Nanobody substitutions against an antibiotic biosynthesis monooxygenase

The target was an antibiotic biosynthesis monooxygenase from Actinomycetes, or possibly one domain of it.

Target sequence: MSVVKINVLSVPEAQGEELEARFAKRAHSVDQAPGFEGFQMLRPTAGTESYYIVTQWDSEESFQAWAAQRTHRGPNESLSKQEGLLEFEIVEFD

Starting nanobody, numbered sequentially along its chain: EVQLVESGGGLVQPGGSLTLSCAASGFTISDYIMAWYRQAPGKKRELVAFILDDDFAVYMDSVKGRFTISRDNAKNSVYLQMNSLRAEDTAVYYCAALDKFGFPASWGQGTLVTVSS

The predicted pose of the binder on its target:
């Protein structure tokens, strides 16, 4: 089941456009990680003032495998303490 | 072994200044977004500032104009210059390395900043 992981970033509006350009380049340079399904950067227009960095993965296992490759956890580091992380499963309708 | 070690915290009077340092080992910061977060007692950890690999820096409104983030890739270090400090800046400050999507990949153990009159 596909999952969505969102990083919520509060970015002052004056800096948003320049940041968007840099994240767009990062999205195009993302490795072909196993199970990676896509990347979106959502600009706030109403209801929130935060940017949403949205990634989609074919499973929780694919995301966790990718995250584990890039992190070296110290004794006190925990993913459960991360602020601004939203996690979803995609509900399929057919 | 990947480590981020913060230093430079301490007690300072309102209006004062401090420079925080973050030394990285076990990886090269030049490939990462580097960030400072802070957590006041009883509050959520909040983003303070981050700096991209091309030195473009973003600041939260609460610190803009008072704090400056910088990086020195040759020393594998990140800094936070804090000026015009206020009581509400009192917190444990954490250095973090963020991945390509902005998710924290590594955290330091923090350094305490206390601003009191």

All structures and changes in binding described here were computed, not measured.

The first design carried Leu52→Lys in the nanobody's CDR2 and was a poorer predicted binder than the start. Leucine had rested against target Arg22, whereas the lysine variant could not be placed reliably. A positive charge near target Arg22 and Arg26 was probably repelled. The starting sequence remained the running best.

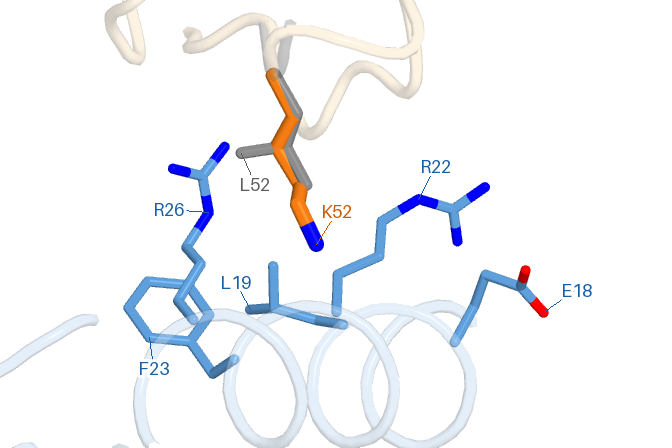
Leu52→Lys laid onto the earlier pose near target Arg22 and Arg26, with the old side chain gray, the new one orange and target residues blue. The close-ups each come from a single predicted structure, whose polar contacts are dashed; the text follows the consensus of the predictions, so the two can differ.

Ala105→Lys in CDR3 left predicted affinity about level. Alanine had only grazed target Arg70 and Thr71, while Lys105 hydrogen-bonded to the backbone of target Trp66 and Thr71. The added bonds brought no net benefit, and alanine stayed.

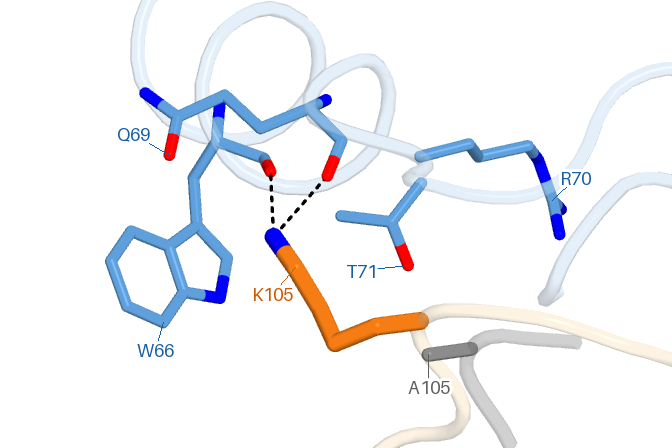
Ala105→Lys beside target Trp66, Arg70 and Thr71.

Phe56→Leu in CDR2 made little difference in silico and was not kept. The ring had lain against target Glu18, Leu19 and Arg22. Leucine no longer reached Leu19 but held the others, suggesting that a smaller hydrophobic side chain could serve on this helix.

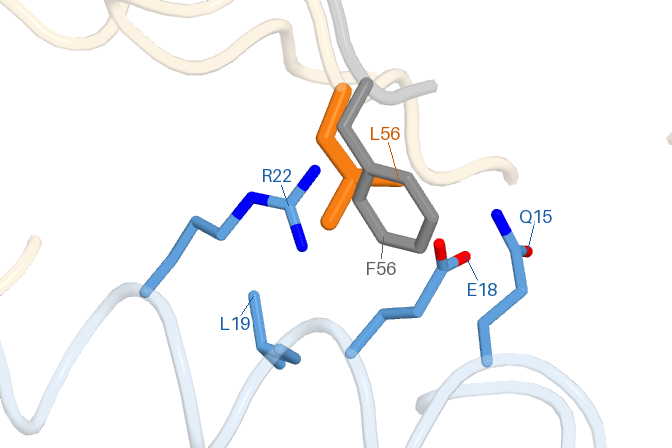
Phe56→Leu beside target Glu18, Leu19 and Arg22.

Lys100→Gln/Gly102→Tyr in CDR3 produced a large predicted gain. Lysine's salt bridge with target Asp31 gave way to glutamine's packing against target Arg26 and hydrogen bond to Ser29. Tyrosine kept glycine's backbone hydrogen bond to target Asn7 and set its ring among target Leu9, Leu19, Phe23 and Ile53. It plausibly filled a hydrophobic pocket that glycine had left empty, although this design alone could not divide the credit. Both substitutions entered the running best.

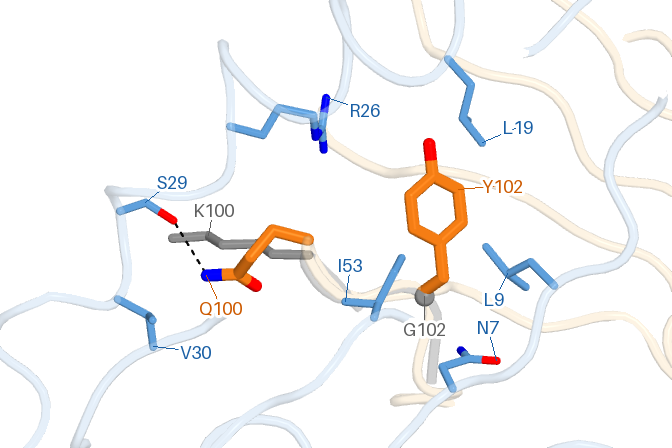
Lys100→Gln/Gly102→Tyr among target Leu9, Leu19, Arg26, Ser29 and Ile53.

With Asp53→Gly/Phe56→Gly/Phe103→Pro, predicted affinity fell sharply. The glycines gave up a salt bridge to target Arg26 and packing along target Gln15, Glu18 and Arg22. Proline still touched target Asn7 and Leu85 but lost phenylalanine's reach to Lys5, Ile6 and Leu79, and the nanobody shifted on the target. Any of these losses could have mattered, and the design was dropped.

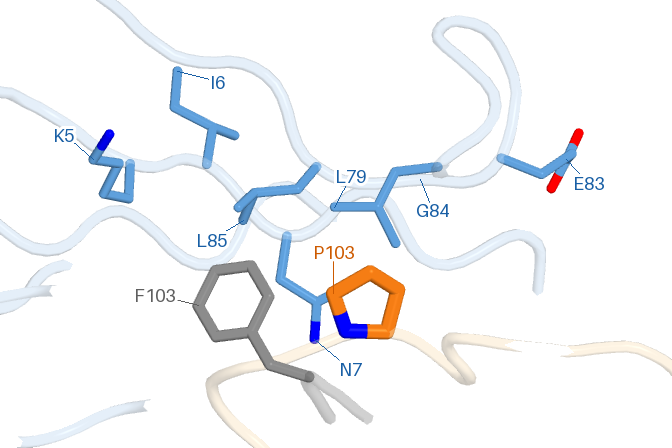
Phe103→Pro beside target Lys5, Ile6, Asn7 and Leu85.

Pro104→Asp underperformed the running best in silico. Proline had sat against target Leu85, while aspartate lay against target Gln82 and bonded to it through its own backbone. The nanobody's framework Lys44 also lost its hold on target Ser80, Lys81 and Gln82. Proline, which was retained, may have supplied both a nonpolar contact and a useful restraint on the loop.

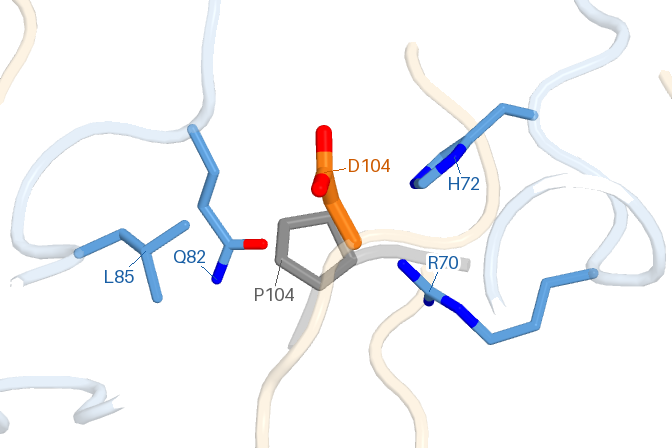
Pro104→Asp near target Gln82 and Leu85.

Asp54→Trp/Phe101→Ile gave a predicted loss and was set aside. Tryptophan exchanged a salt bridge with target Arg22 for wider packing on that helix and a hydrogen bond to target Gln15. Isoleucine lost phenylalanine's contacts with target Phe36, Phe39, Ile53 and Thr55, along with the backbone bond to Asn7, and the pose moved. The shorter, branched side chain may have underfilled this aromatic pocket, but neither substitution was tested alone.

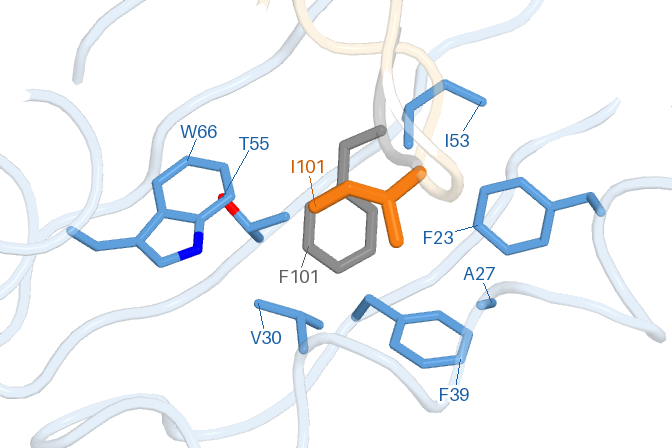
Phe101→Ile among target Phe23, Val30, Phe39 and Trp66.

Ile33→Leu in CDR1 raised predicted affinity. Isoleucine had only brushed target Arg26 in the running best, whereas leucine settled against it. Moving the branch point one carbon outward apparently gave a better fit to arginine's long side chain. Leu33 was carried forward.

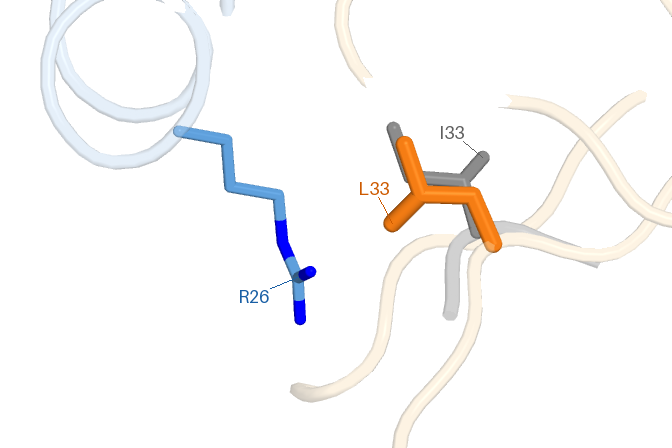
Ile33→Leu beside target Arg26.

Leu52→Asp/Ala57→Asn/Pro104→Val made a poorer predicted binder. Asp52 gained a salt bridge to target Arg22 but let go of target Leu19, and Asn57 preserved a backbone bond to target Gln15. Valine traded target Leu85 for Gln82, while the nanobody's Arg45 came close to target Lys81, a potentially repulsive pairing. The running best was unchanged.

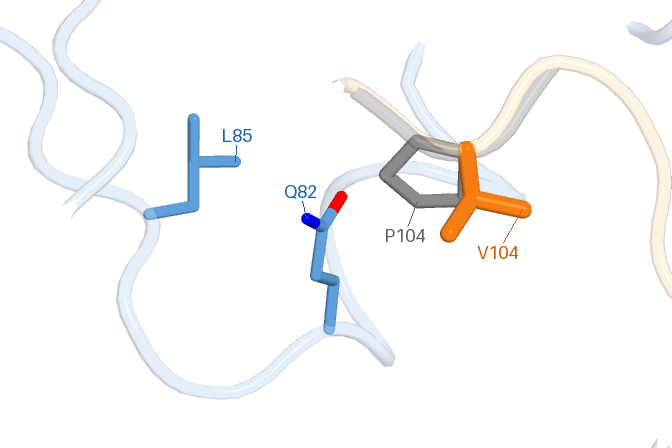
Pro104→Val near target Gln82 and Leu85.

Leu52→Asp/Asp99→Tyr/Phe101→Arg was expected to hurt binding badly and was rejected. No dependable model of the complex emerged, so its new contacts were unknown. Asp99 had formed a salt bridge with target Arg70, and Phe101 had occupied the aromatic pocket. Burying a charged arginine there would probably be costly, though the other substitutions may have contributed.

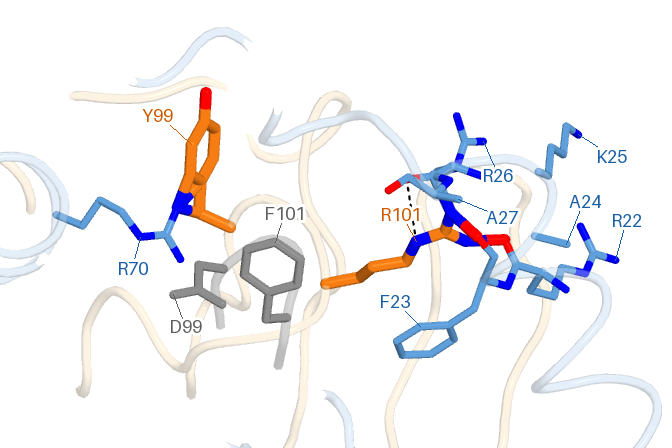
Asp99→Tyr/Phe101→Arg with target Phe23, Arg26 and Arg70.

Leu52→Asp alone brought no clear predicted change. Aspartate formed salt bridges with target Arg22 and Arg26 but surrendered leucine's contact with target Leu19. The charge pairing perhaps just repaid the lost packing and the cost of stripping water from a carboxylate. The running best kept leucine.

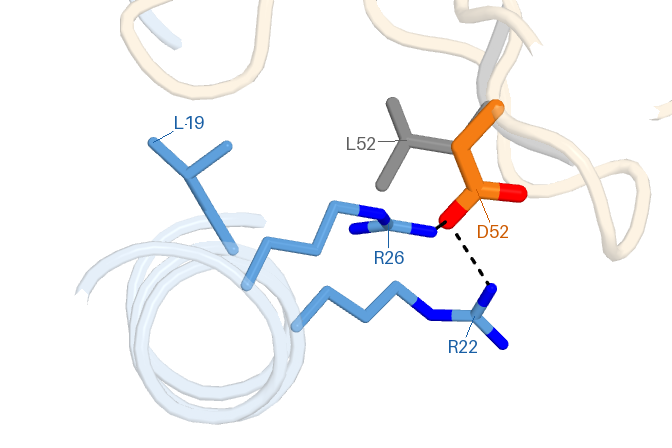
Leu52→Asp beside target Leu19, Arg22 and Arg26.

Pro104→Val by itself caused a large predicted loss and was discarded. Contact again moved from target Leu85 to Gln82. In the nanobody's framework, Lys44 released target Ser80 and Gln82, and Arg45 approached the like charge of target Lys81. Since valine is nonpolar and close to proline in size, the result suggested that proline's ring and constrained backbone mattered more than hydrophobicity alone.

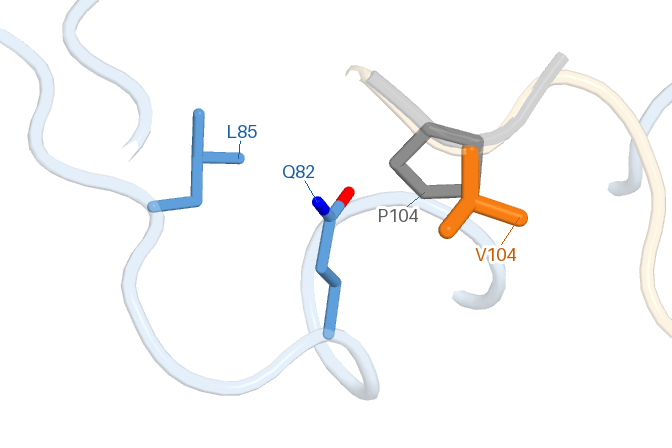
Pro104→Val with target Gln82 and Leu85.

Predicted affinity fell with Ala57→Asn/Pro104→Val, so neither was adopted. Asn57 kept the backbone bond to target Gln15. Valine's backbone bonded to target Arg70, Ser78 and Gln82, but the contact with target Leu85 was again missing. The contacts did not clearly explain why the loss was milder than with valine alone.

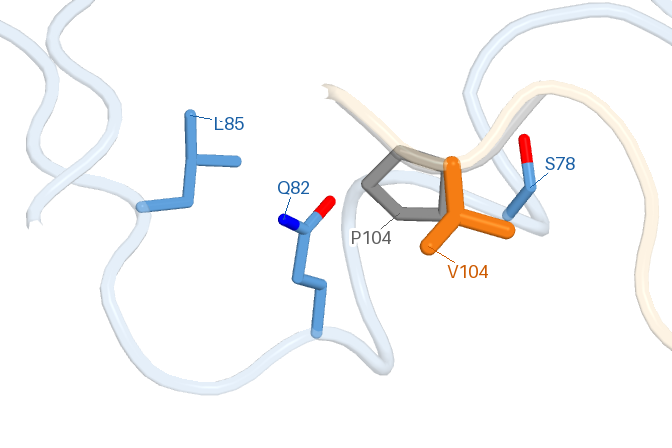
Pro104→Val near target Ser78, Gln82 and Leu85.

Asp31→Gly/Ala57→Asn roughly matched the running best in silico and did not replace it. The nanobody's Asp31 had scarcely reached target Arg26, so glycine had little contact to lose. Position 57 bonded to target Gln15 through its backbone, which either residue could provide.

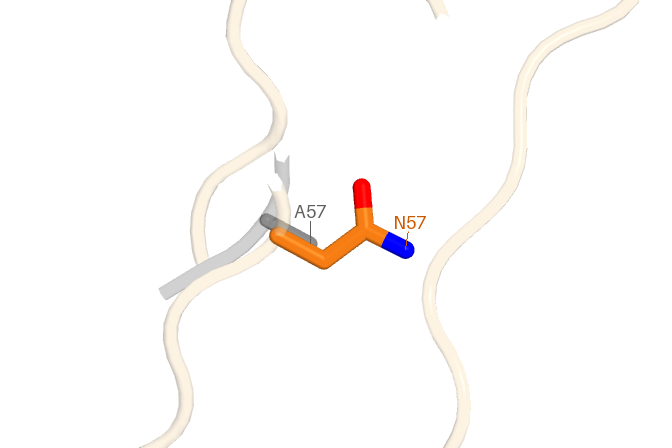
Ala57→Asn, with no target residue near enough to be drawn.

Gln100→Lys, a return to the starting residue, lowered predicted affinity steeply. Glutamine had hydrogen-bonded to target Ser29 and leaned on target Val30, while lysine made only glancing contacts. The nanobody's neighboring Phe101 also lost its bond to target Asn7 and its packing against Phe23 and Val30. Glutamine thus appeared to help seat the Tyr102-containing loop, and it stayed.

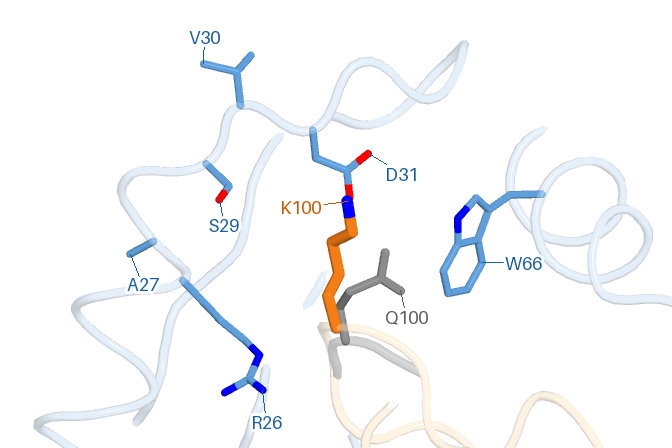
Gln100→Lys beside target Arg26, Ser29, Val30 and Asp31.

Tyr102→Gly, another reversion, was a far poorer predicted binder. The backbone bond to target Asn7 survived, but the packing against target Leu9, Leu19, Phe23 and Ile53 vanished, pointing to the ring as the source of tyrosine's value. Tyr102 was retained, and the two reversions together indicated that the running best depended on both it and Gln100.

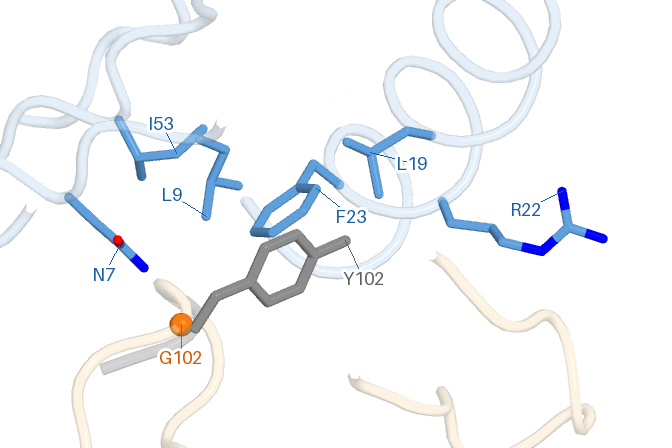
Tyr102→Gly among target Asn7, Leu9, Leu19, Phe23 and Ile53.

Asp31→Gly/Tyr32→Val/Leu52→Asp yielded a predicted gain and became the running best. Asp52 replaced leucine's contact with target Leu19 by salt bridges to target Arg22 and Arg26, while the nanobody's Asp53 lost its own bridge to Arg26. Elsewhere, the nanobody's Val58 met target Val11 and its Trp107 met target Pro75. Position 31 still only skimmed the target, and position 32 made no lasting contact before or after. Because Asp52 alone had been neutral, the CDR1 substitutions presumably contributed, though the contacts did not show how.

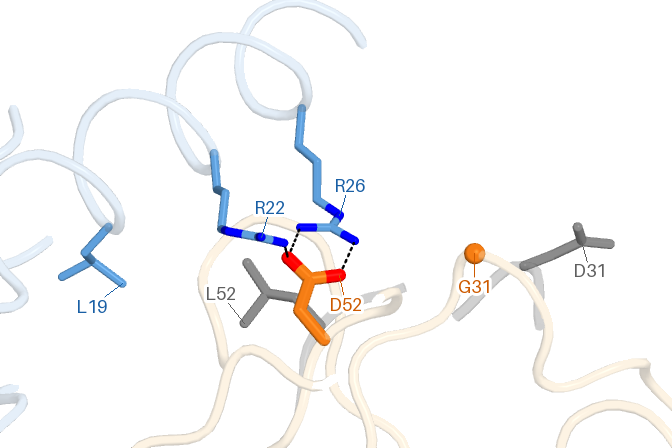
Asp31→Gly/Leu52→Asp with target Leu19, Arg22 and Arg26.

Ala105→Ser was expected neither to help nor to hurt. Both residues lay against target Arg70, and serine's hydroxyl found no new partner on the target, so alanine remained.

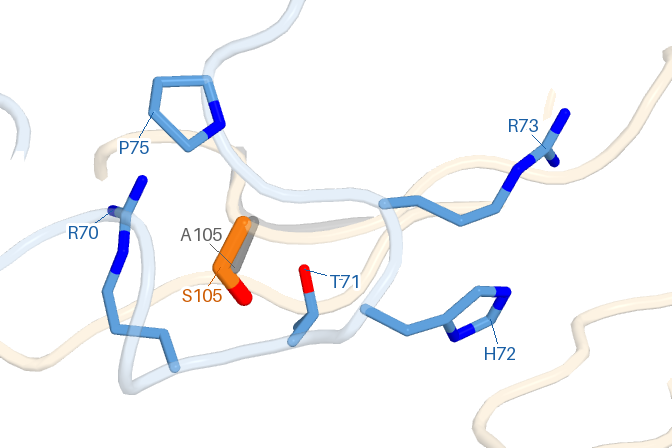
Ala105→Ser near target Arg70, Thr71 and His72.

The best design overall carried Asp31→Gly/Tyr32→Val/Ile33→Leu/Leu52→Asp/Lys100→Gln/Gly102→Tyr and far outperformed the starting nanobody in silico.

Final sequence: EVQLVESGGGLVQPGGSLTLSCAASGFTISGVLMAWYRQAPGKKRELVAFIDDDDFAVYMDSVKGRFTISRDNAKNSVYLQMNSLRAEDTAVYYCAALDQFYFPASWGQGTLVTVSS

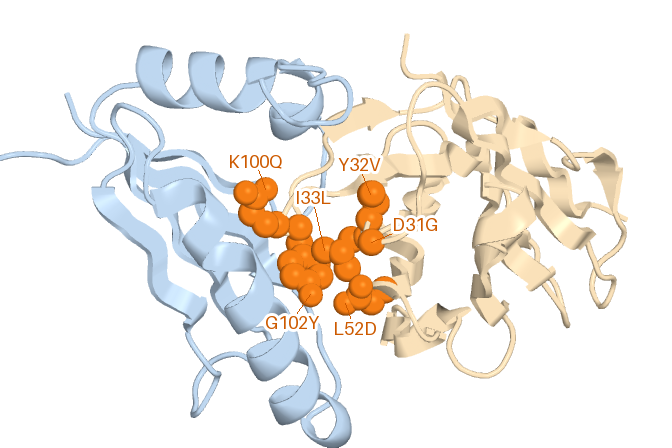
The whole final complex, with the target pale blue, the nanobody pale orange and side chains that differ from the start as orange spheres.

Against this target, the predictions favored a binder anchored by CDR3. They favored neutral, polar Gln100 beside target Ser29, followed by a run of aromatic residues: Phe101 in the pocket around target Phe39 and Trp66, Tyr102 against target Leu9, Leu19 and Ile53, and Phe103 along the target strand from Lys5 to Asn7. The evidence was most direct for Gln100 and Tyr102, since the phenylalanines were only replaced alongside other residues. Proline was preferred at position 104, against target Leu85, and acidic Asp99 paired with target Arg70.

Around that core, the predictions favored leucine at binder position 33 and accommodated acidic CDR2 residues facing target Arg22 and Arg26. Binder position 56 accepted either phenylalanine or leucine, and positions 57 and 105 appeared tolerant. The models argued against lysine at 52 or 100, glycine at 102, aspartate or valine at 104 and, less directly, removing the rings at 101 and 103. Extra hydrogen bonds or salt bridges were not enough by themselves to raise predicted affinity.